# Side-chain chemistry at the interface between a minibinder and Pedobacter Ivy

A binder at this site must suit two kinds of surface at once. The target, the inhibitor of vertebrate lysozyme (Ivy) from Pedobacter, presents a stretch rich in aliphatic and aromatic side chains near its N-terminus, and a more mixed surface of strand, loop and helix near its C-terminus. The first calls for close nonpolar packing, while the second also exposes polar groups that need either water or a hydrogen-bonding partner.

Target sequence: MSVNKYALILLLMVVFSFSSGYAQSKKRVLKPSSYDSKMNAHYDFDYLKRLNGKYPKEAQLLGNNALTRHLKVLLKDRFIFLKNTWAVETPIEIKNNIFQAWGCQQHNCDQTNFLIVVDLNKNVVYCGIKENGMIKTFSEDNSYNQELFDWSNRN

Starting binder sequence: SDMAEIARRLIEIKARTDKADDETREKVRVLVENAMRAIEDTDDPARVARFFIRQMRQVLADGEAAQQ

Predicted structure:
Amino acid sequence: MSVNKYALILLLMVVFSFSSGYAQSKKRVLKPSSYDSKMNAHYDFDYLKRLNGKYPKEAQLLGNNALTRHLKVLLKDRFIFLKNTWAVETPIEIKNNIFQAWGCQQHNCDQTNFLIVVDLNKNVVYCGIKENGMIKTFSEDNSYNQELFDWSNRN
Amino acid sequence: SDMAEIARRLIEIKARTDKADDETREKVRVLVENAMRAIEDTDDPARVARFFIRQMRQVLADGEAAQQ
């Protein structure tokens, strides 16, 4: 039986006391404008738009580039695991300005695999790491991403 | 039921969030806001809620590991 969405929203508001705090949170991220032009260099993802259909290794996706810099910050010590384990891959897919790259551990793809997502409308990076069946997800701005959600539930 | 399970998990998350530092609490608060927006837009609110619960638990775990 499906869960009523408005009952669930009410539950979230009650548990986290949002009736008083919800309105005040509206002010923050609405102006993540380039408060620093040096920081804007970290959001130059336009080159990703040309990678559709290429394999990640062919595109040097995890090389010296903006996406890799973002992934190092986002994943911290897990970046090295992702980079060193990424062996088998599928072509990069861009659909509706959502960039996706998938890879996996050789001979263990169902239990250890990765998804990299960039929402090119917002310039936000997401990543999913499945390691021997256990899933962790990462988001630069803690926002929802449908592609990461779908990936996390495929298994 | 799905609602009862989700409620139990959210109550646990709330308890951990109340003990967390300001940075961690702010990250959880943003996730709750985003969860409510995503739940309003979805045909499968329980699955969306479970996704955000995973994100909140990860944020809490990271914050707890950083505290001494």

All structures and binding effects described here come from computation, and none has been measured.

The binder has 68 residues in three helices. Helices 1 and 2 lie against the target's N-terminal segment, from Val3 to Phe18. Helix 2 also reaches the target loop containing Asn142 and Tyr144, and helix 3 meets Tyr144, the strand around Thr137 and the helix bearing Phe149. Mutations are always in the binder, and each mutant is compared with the parent sequence, meaning the best design up to that point.

## The N-terminal segment and the Asn142 region

Per the model, L31F probably does not alter affinity for the target. Leu31, on helix 2, packs against the target's Asn142, and phenylalanine does the same, while a distant contact between the binder's Asp2 and the target's Val3 lapses. A small polar residue in a loop may offer little for a larger ring to bury. The parent keeps leucine.

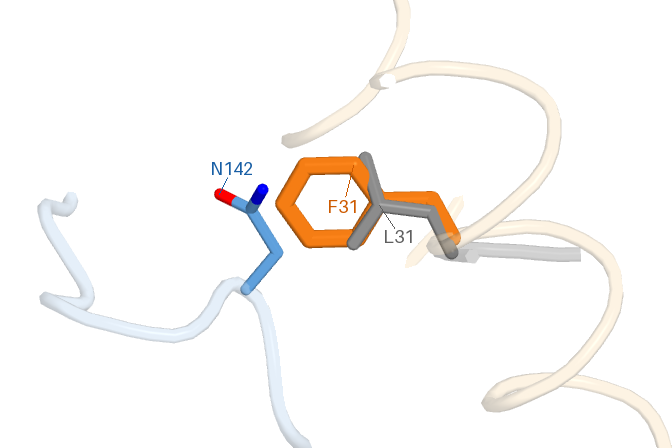
L31F beside the target's Asn142, with the old side chain in gray, the new one in orange and the target's residues in blue. In every panel, a dashed line is a polar contact in that particular model; the text counts only contacts that most of the models share.

It seems that K14I and R29S, placed together in the parent sequence, are strongly unfavorable to predicted binding. In the parent, Lys14 of helix 1 lies against the target's Val15 and Phe16, and Arg29 of helix 2 against Phe18. The long stems of lysine and arginine can cover nonpolar surface while their charges stay in water, and both replacements are shorter. However, the mutant cannot be placed reliably on the target, and the loss cannot be assigned to either mutation. Both are discarded.

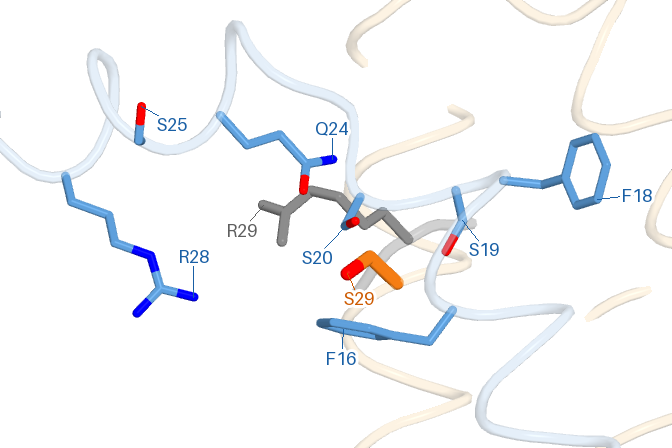
R29S with nearby target residues, including Phe16, Phe18, Ser19 and Ser20.

Against the target, D62E makes for an essentially unchanged binder in the model. Asp62, late in helix 3, has no persistent contact, and glutamate, longer by one methylene with the same charge, only grazes the target's Phe138. Aspartate stays.

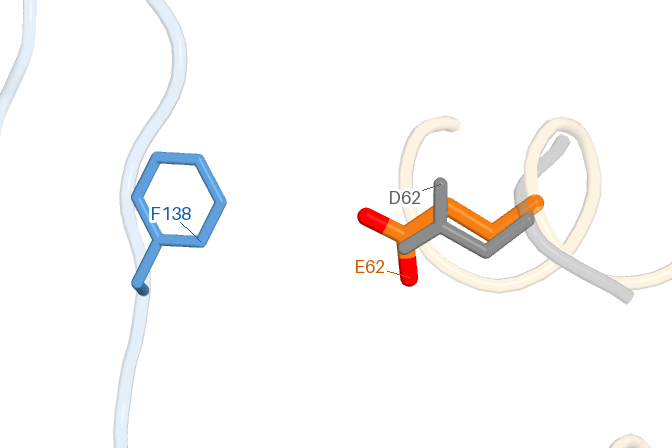
D62E near the target's Phe138.

Applied to the parent sequence, K27M is predicted to be binding-neutral. Lys27 of helix 2 brushes the target's Asn142, and methionine reaches it just as faintly. The charge appears to matter little at so marginal a contact, and the mutation is not kept.

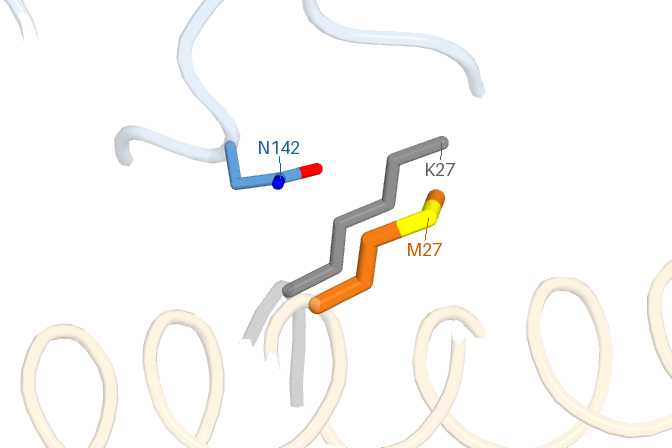
K27M near the target's Asn142.

Per the model, the pair K14H and Q55F probably lowers affinity. Histidine replaces the flexible chain lying on the target's Val15 and Phe16, and phenylalanine removes the helix 3 amide that hydrogen-bonds to the target's Thr137. No dependable bound structure emerges, and the pair is dropped. Both mutants that replace Lys14 fare poorly, which suggests that lysine matters, but each carries another mutation that could be responsible.

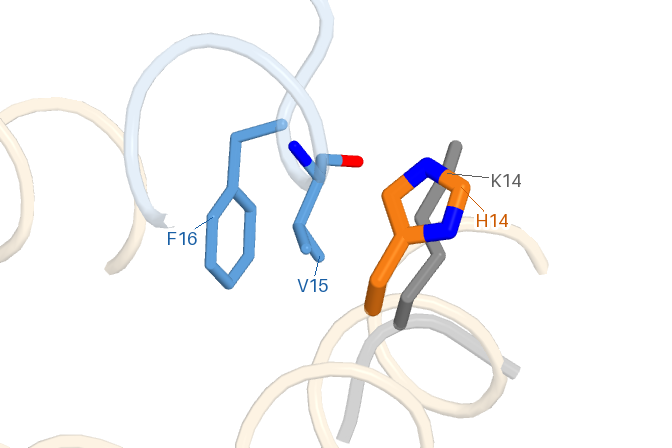
K14H beside the target's Val15 and Phe16.

D2Y, when placed in the parent sequence, is expected to be unfavorable to binding. Asp2 rests against the target's Val3 at the start of helix 1, where a negative charge generally stabilizes a helix. Losing that charge or adding a bulky ring could account for the result, but the mutant's position on the target is too uncertain to say. Aspartate is retained.

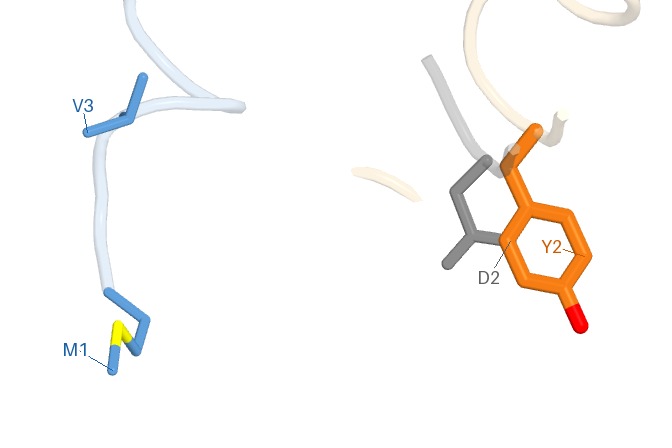
D2Y near the target's Met1 and Val3.

Against the target, V32Y makes for a worse predicted binder. Val32 of helix 2 nestles among the target's Leu12, Phe16 and Phe18. Tyrosine is much larger and brings a hydroxyl into nonpolar surroundings, so crowding is a reasonable inference, although the model settles on no clear binding arrangement. Valine remains.

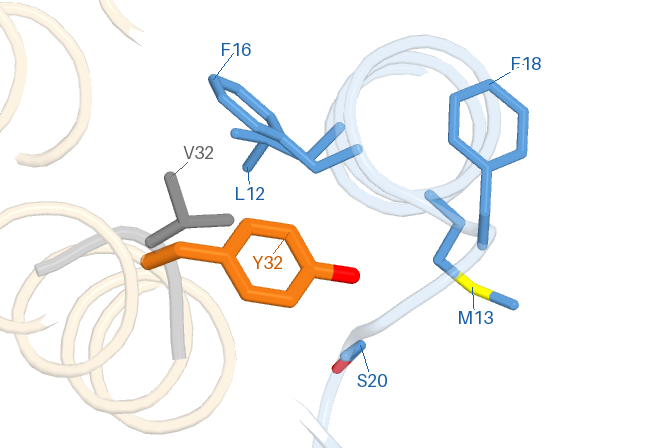
V32Y among the target's Leu12, Met13, Phe16, Phe18 and Ser20.

Applied to the parent sequence, E40A leaves computed binding about the same. Glu40, near the end of helix 2, hydrogen-bonds to the target's Lys5 through its own backbone, so alanine preserves the bond. Elsewhere the binder's Arg29 slips off the target's Phe18 at no evident cost. The parent is still the starting design.

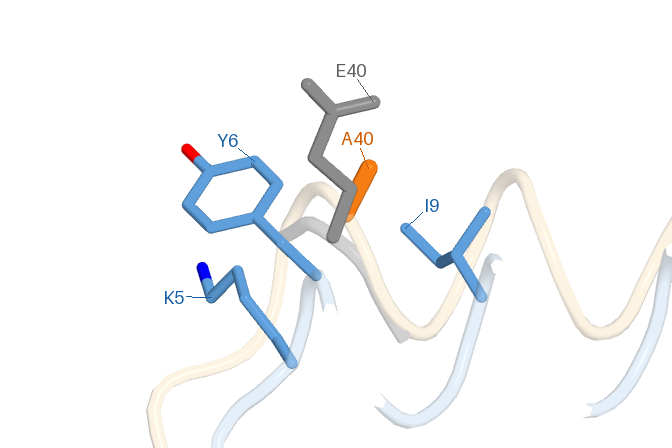
E40A beside the target's Lys5, Tyr6 and Ile9.

## Helices 2 and 3 and the Thr137 strand

Per the model, K27S combined with R50F probably boosts affinity by a large margin. Ser27 skims the target's Asn142 just as lysine does, and on helix 3 neither Arg50 nor Phe50 touches the target consistently. The differences lie elsewhere. The binder's Ile6 now packs on the target's Leu8 and Phe51 on Ser152, Arg54 trades its hydrogen bond to Ser152 for packing on Ile135, and Asp2 loosens from Val3. Removing two positive charges and adding a ring may change how the helices sit, but this is an inference, and neither mutation can be credited alone. The double mutant becomes the parent sequence.

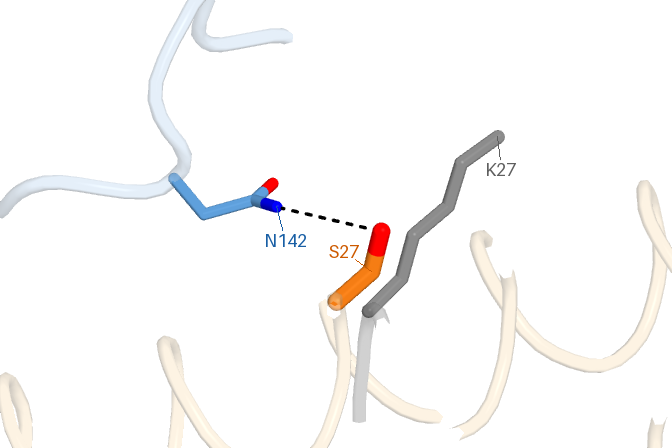
K27S near the target's Asn142.

It seems that E40A, placed in this new parent, is favorable to predicted binding, and it is carried forward. The backbone hydrogen bond to the target's Lys5 again survives, and the only contact change is that the binder's Met3 leaves the target's Val3. The contacts therefore do not explain the gain. Since the same mutation is neutral in the starting design, its value appears to depend on the surrounding sequence.

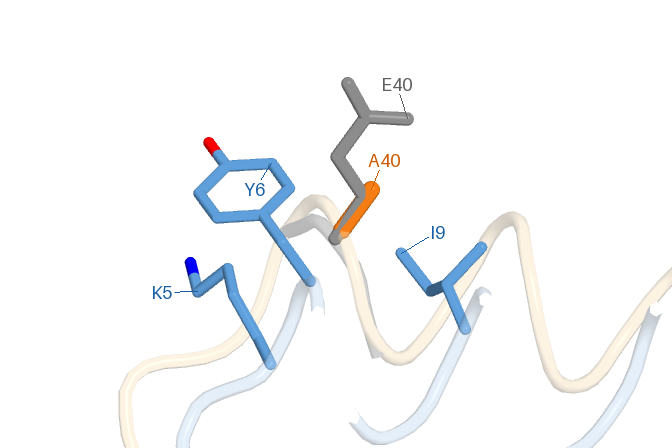
E40A with the target's Lys5, Tyr6 and Ile9.

Against the target, Q55M makes for a better binder in the model, and it too joins the parent sequence. By this stage Gln55 has no steady hydrogen bond to the target's Thr137 and only lightly touches Thr137, Phe138, Ser139 and Asn142. Methionine keeps those light contacts, and the binder's Met3 returns to the target's Val3. A flexible nonpolar chain may be easier to shield from water than an amide without a firm partner.

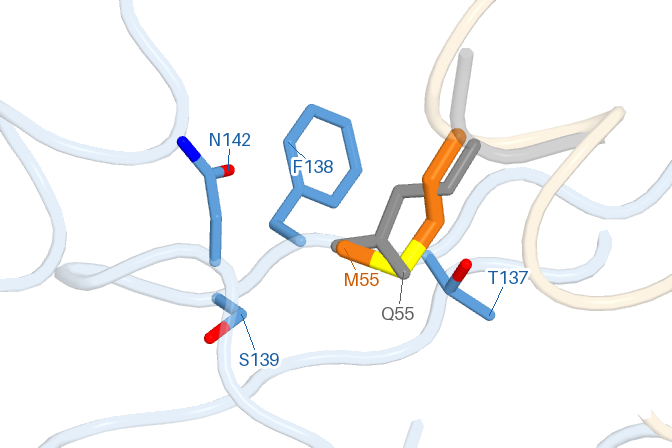
Q55M facing the target's Thr137, Phe138, Ser139 and Asn142.

Applied to the parent sequence, I11T is computed to be binding-neutral. Ile11 of helix 1 makes only glancing contact with the target's Val15, and the smaller, more polar threonine gives that up. The contact evidently contributes little, and the parent keeps isoleucine.

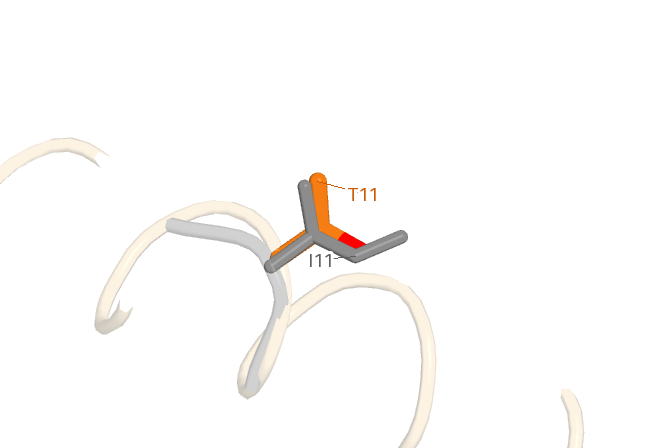
I11T, with no target residue close enough to be drawn.

Per the model, Q58I probably lowers affinity sharply. Gln58 of helix 3 packs on the target's Lys136 and hydrogen-bonds to the backbone of Thr137. Isoleucine preserves the packing but has no polar group to make the bond. The binder's Arg54 also shifts from the target's Ile135 back to a hydrogen bond with Ser152. The likeliest reading is that the glutamine amide anchors helix 3 to the strand, so it is retained. The contrast with position 55 suggests that what matters is whether an amide has a steady partner.

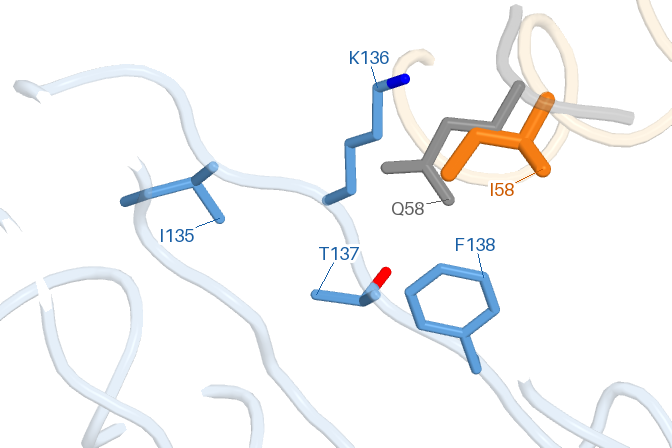
Q58I against the target's Ile135, Lys136, Thr137 and Phe138.

## The surfaces around Phe149 and Val3

It seems that R47K, placed in the parent sequence, is inconsequential for modelled binding. Arg47, early in helix 3, packs on the target's Phe149, and lysine does likewise with the same charge. The guanidinium group appears dispensable, though the parent keeps it.

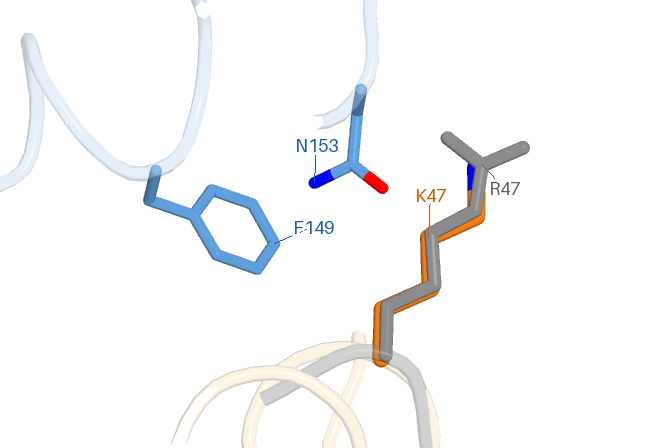
R47K beside the target's Phe149 and Asn153.

Against the target, D41E is expected to make for an unchanged binder. Asp41 ends helix 2 at the very limit of contact with the target's Lys5, and the longer glutamate engages it no more firmly despite their opposite charges. Aspartate stays.

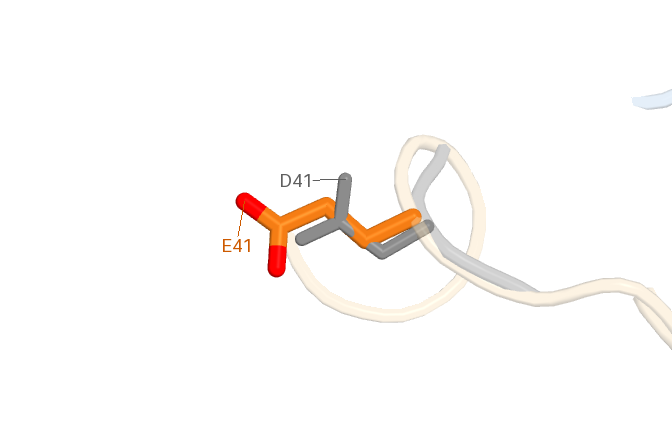
D41E, with no target residue near enough to appear.

Applied to the parent sequence, D2E is neutral for predicted binding and is not adopted. Both acids merely brush the target's Val3. Set beside D2Y, which has an earlier parent, this fits a position that accepts an acidic side chain more readily than a large aromatic one.

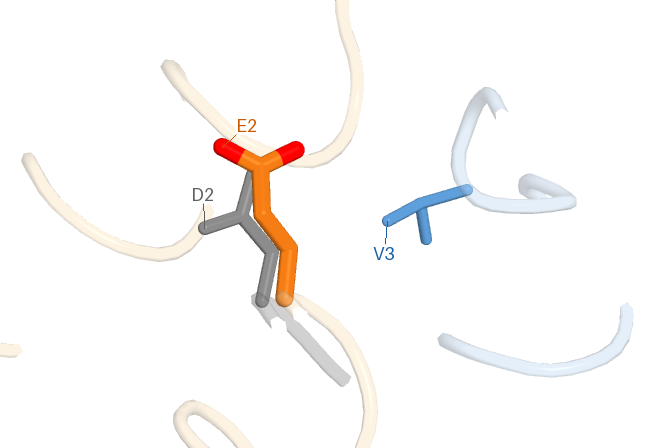
D2E near the target's Val3.

Per the model, P45N probably lowers affinity. Pro45, at the start of helix 3, packs on the target's Val3 and Lys5. Asparagine keeps Val3, adds a hydrogen bond to its backbone and reaches Leu8, but loses Lys5, while the binder's Ala46 moves from the target's Val3 to Met1. The new bond may not make up for the rigidity and nonpolar surface of the proline ring. Proline is kept.

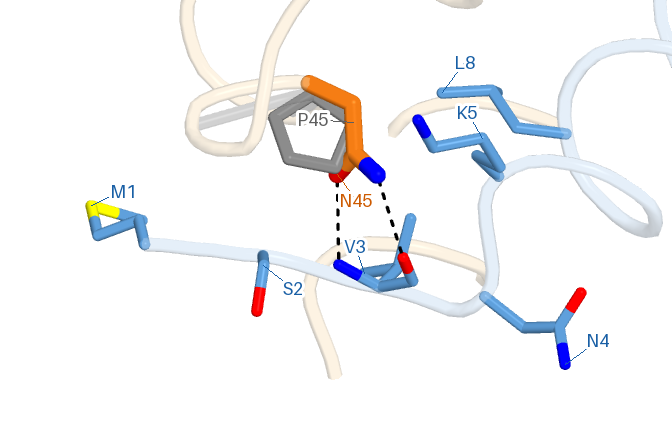
P45N beside the target's Met1 to Lys5 and Leu8.

E33L and R47P, placed together in the parent sequence, appear inconsequential for computed binding. Glu33 of helix 2 scarcely reaches the target's Phe18, and leucine makes no lasting contact. Proline, which is often tolerated near the start of a helix, still packs on the target's Phe149, while the binder's Ala49 loses the target's Leu8. Opposing effects could be cancelling, and neither mutation is carried forward.

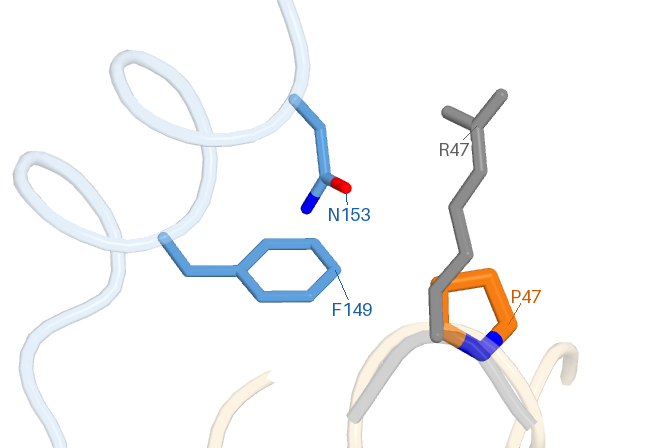
R47P beside the target's Phe149 and Asn153.

## The assembled interface

The best design overall carries K27S, E40A, R50F and Q55M. It is predicted to bind far better than the starting design, and its interface is modelled with confidence.

Final binder sequence: SDMAEIARRLIEIKARTDKADDETRESVRVLVENAMRAIADTDDPARVAFFFIRMMRQVLADGEAAQQ

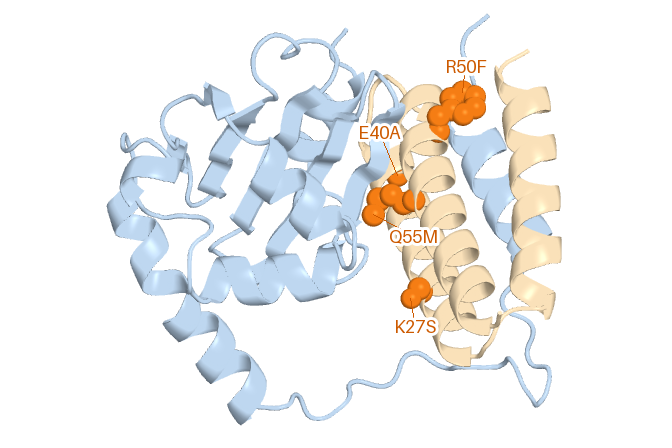
The whole final complex, with the target in pale blue, the binder in pale orange and the side chains that differ from the start as orange spheres.

The predictions favor a largely nonpolar face against the target's N-terminal segment. The binder's Met3, Ile6, Ala7, Leu10, Ile13, Val32, Met36 and Ile39 cover the target from Val3 to Phe16, and Phe51 and Phe52 meet its Tyr144, with Phe51 also reaching Leu148 and Phe149. Most of these roles rest on modelled contacts alone. Among the binder positions tested, 32 favors a compact nonpolar side chain and 45 favors proline, while the long lysine at 14 is prudent to keep.

Polar groups are favored where they have a definite partner, above all the binder's Gln58 at the backbone of the target's Thr137. Asn34 also bonds to the backbone of the target's Asn142, and the binder's backbone at 40 and 42 holds the target's Lys5. With the Ser27 and Phe50 pair in place, the predictions prefer alanine at 40 and then methionine at 55. Binder positions 11, 31, 41, 47 and 62 tolerate the replacements tried without predicted gain. The changes to avoid are a bulky aromatic residue at 2 or 32, asparagine in place of Pro45, and a side chain at 58 that cannot hydrogen-bond to the strand.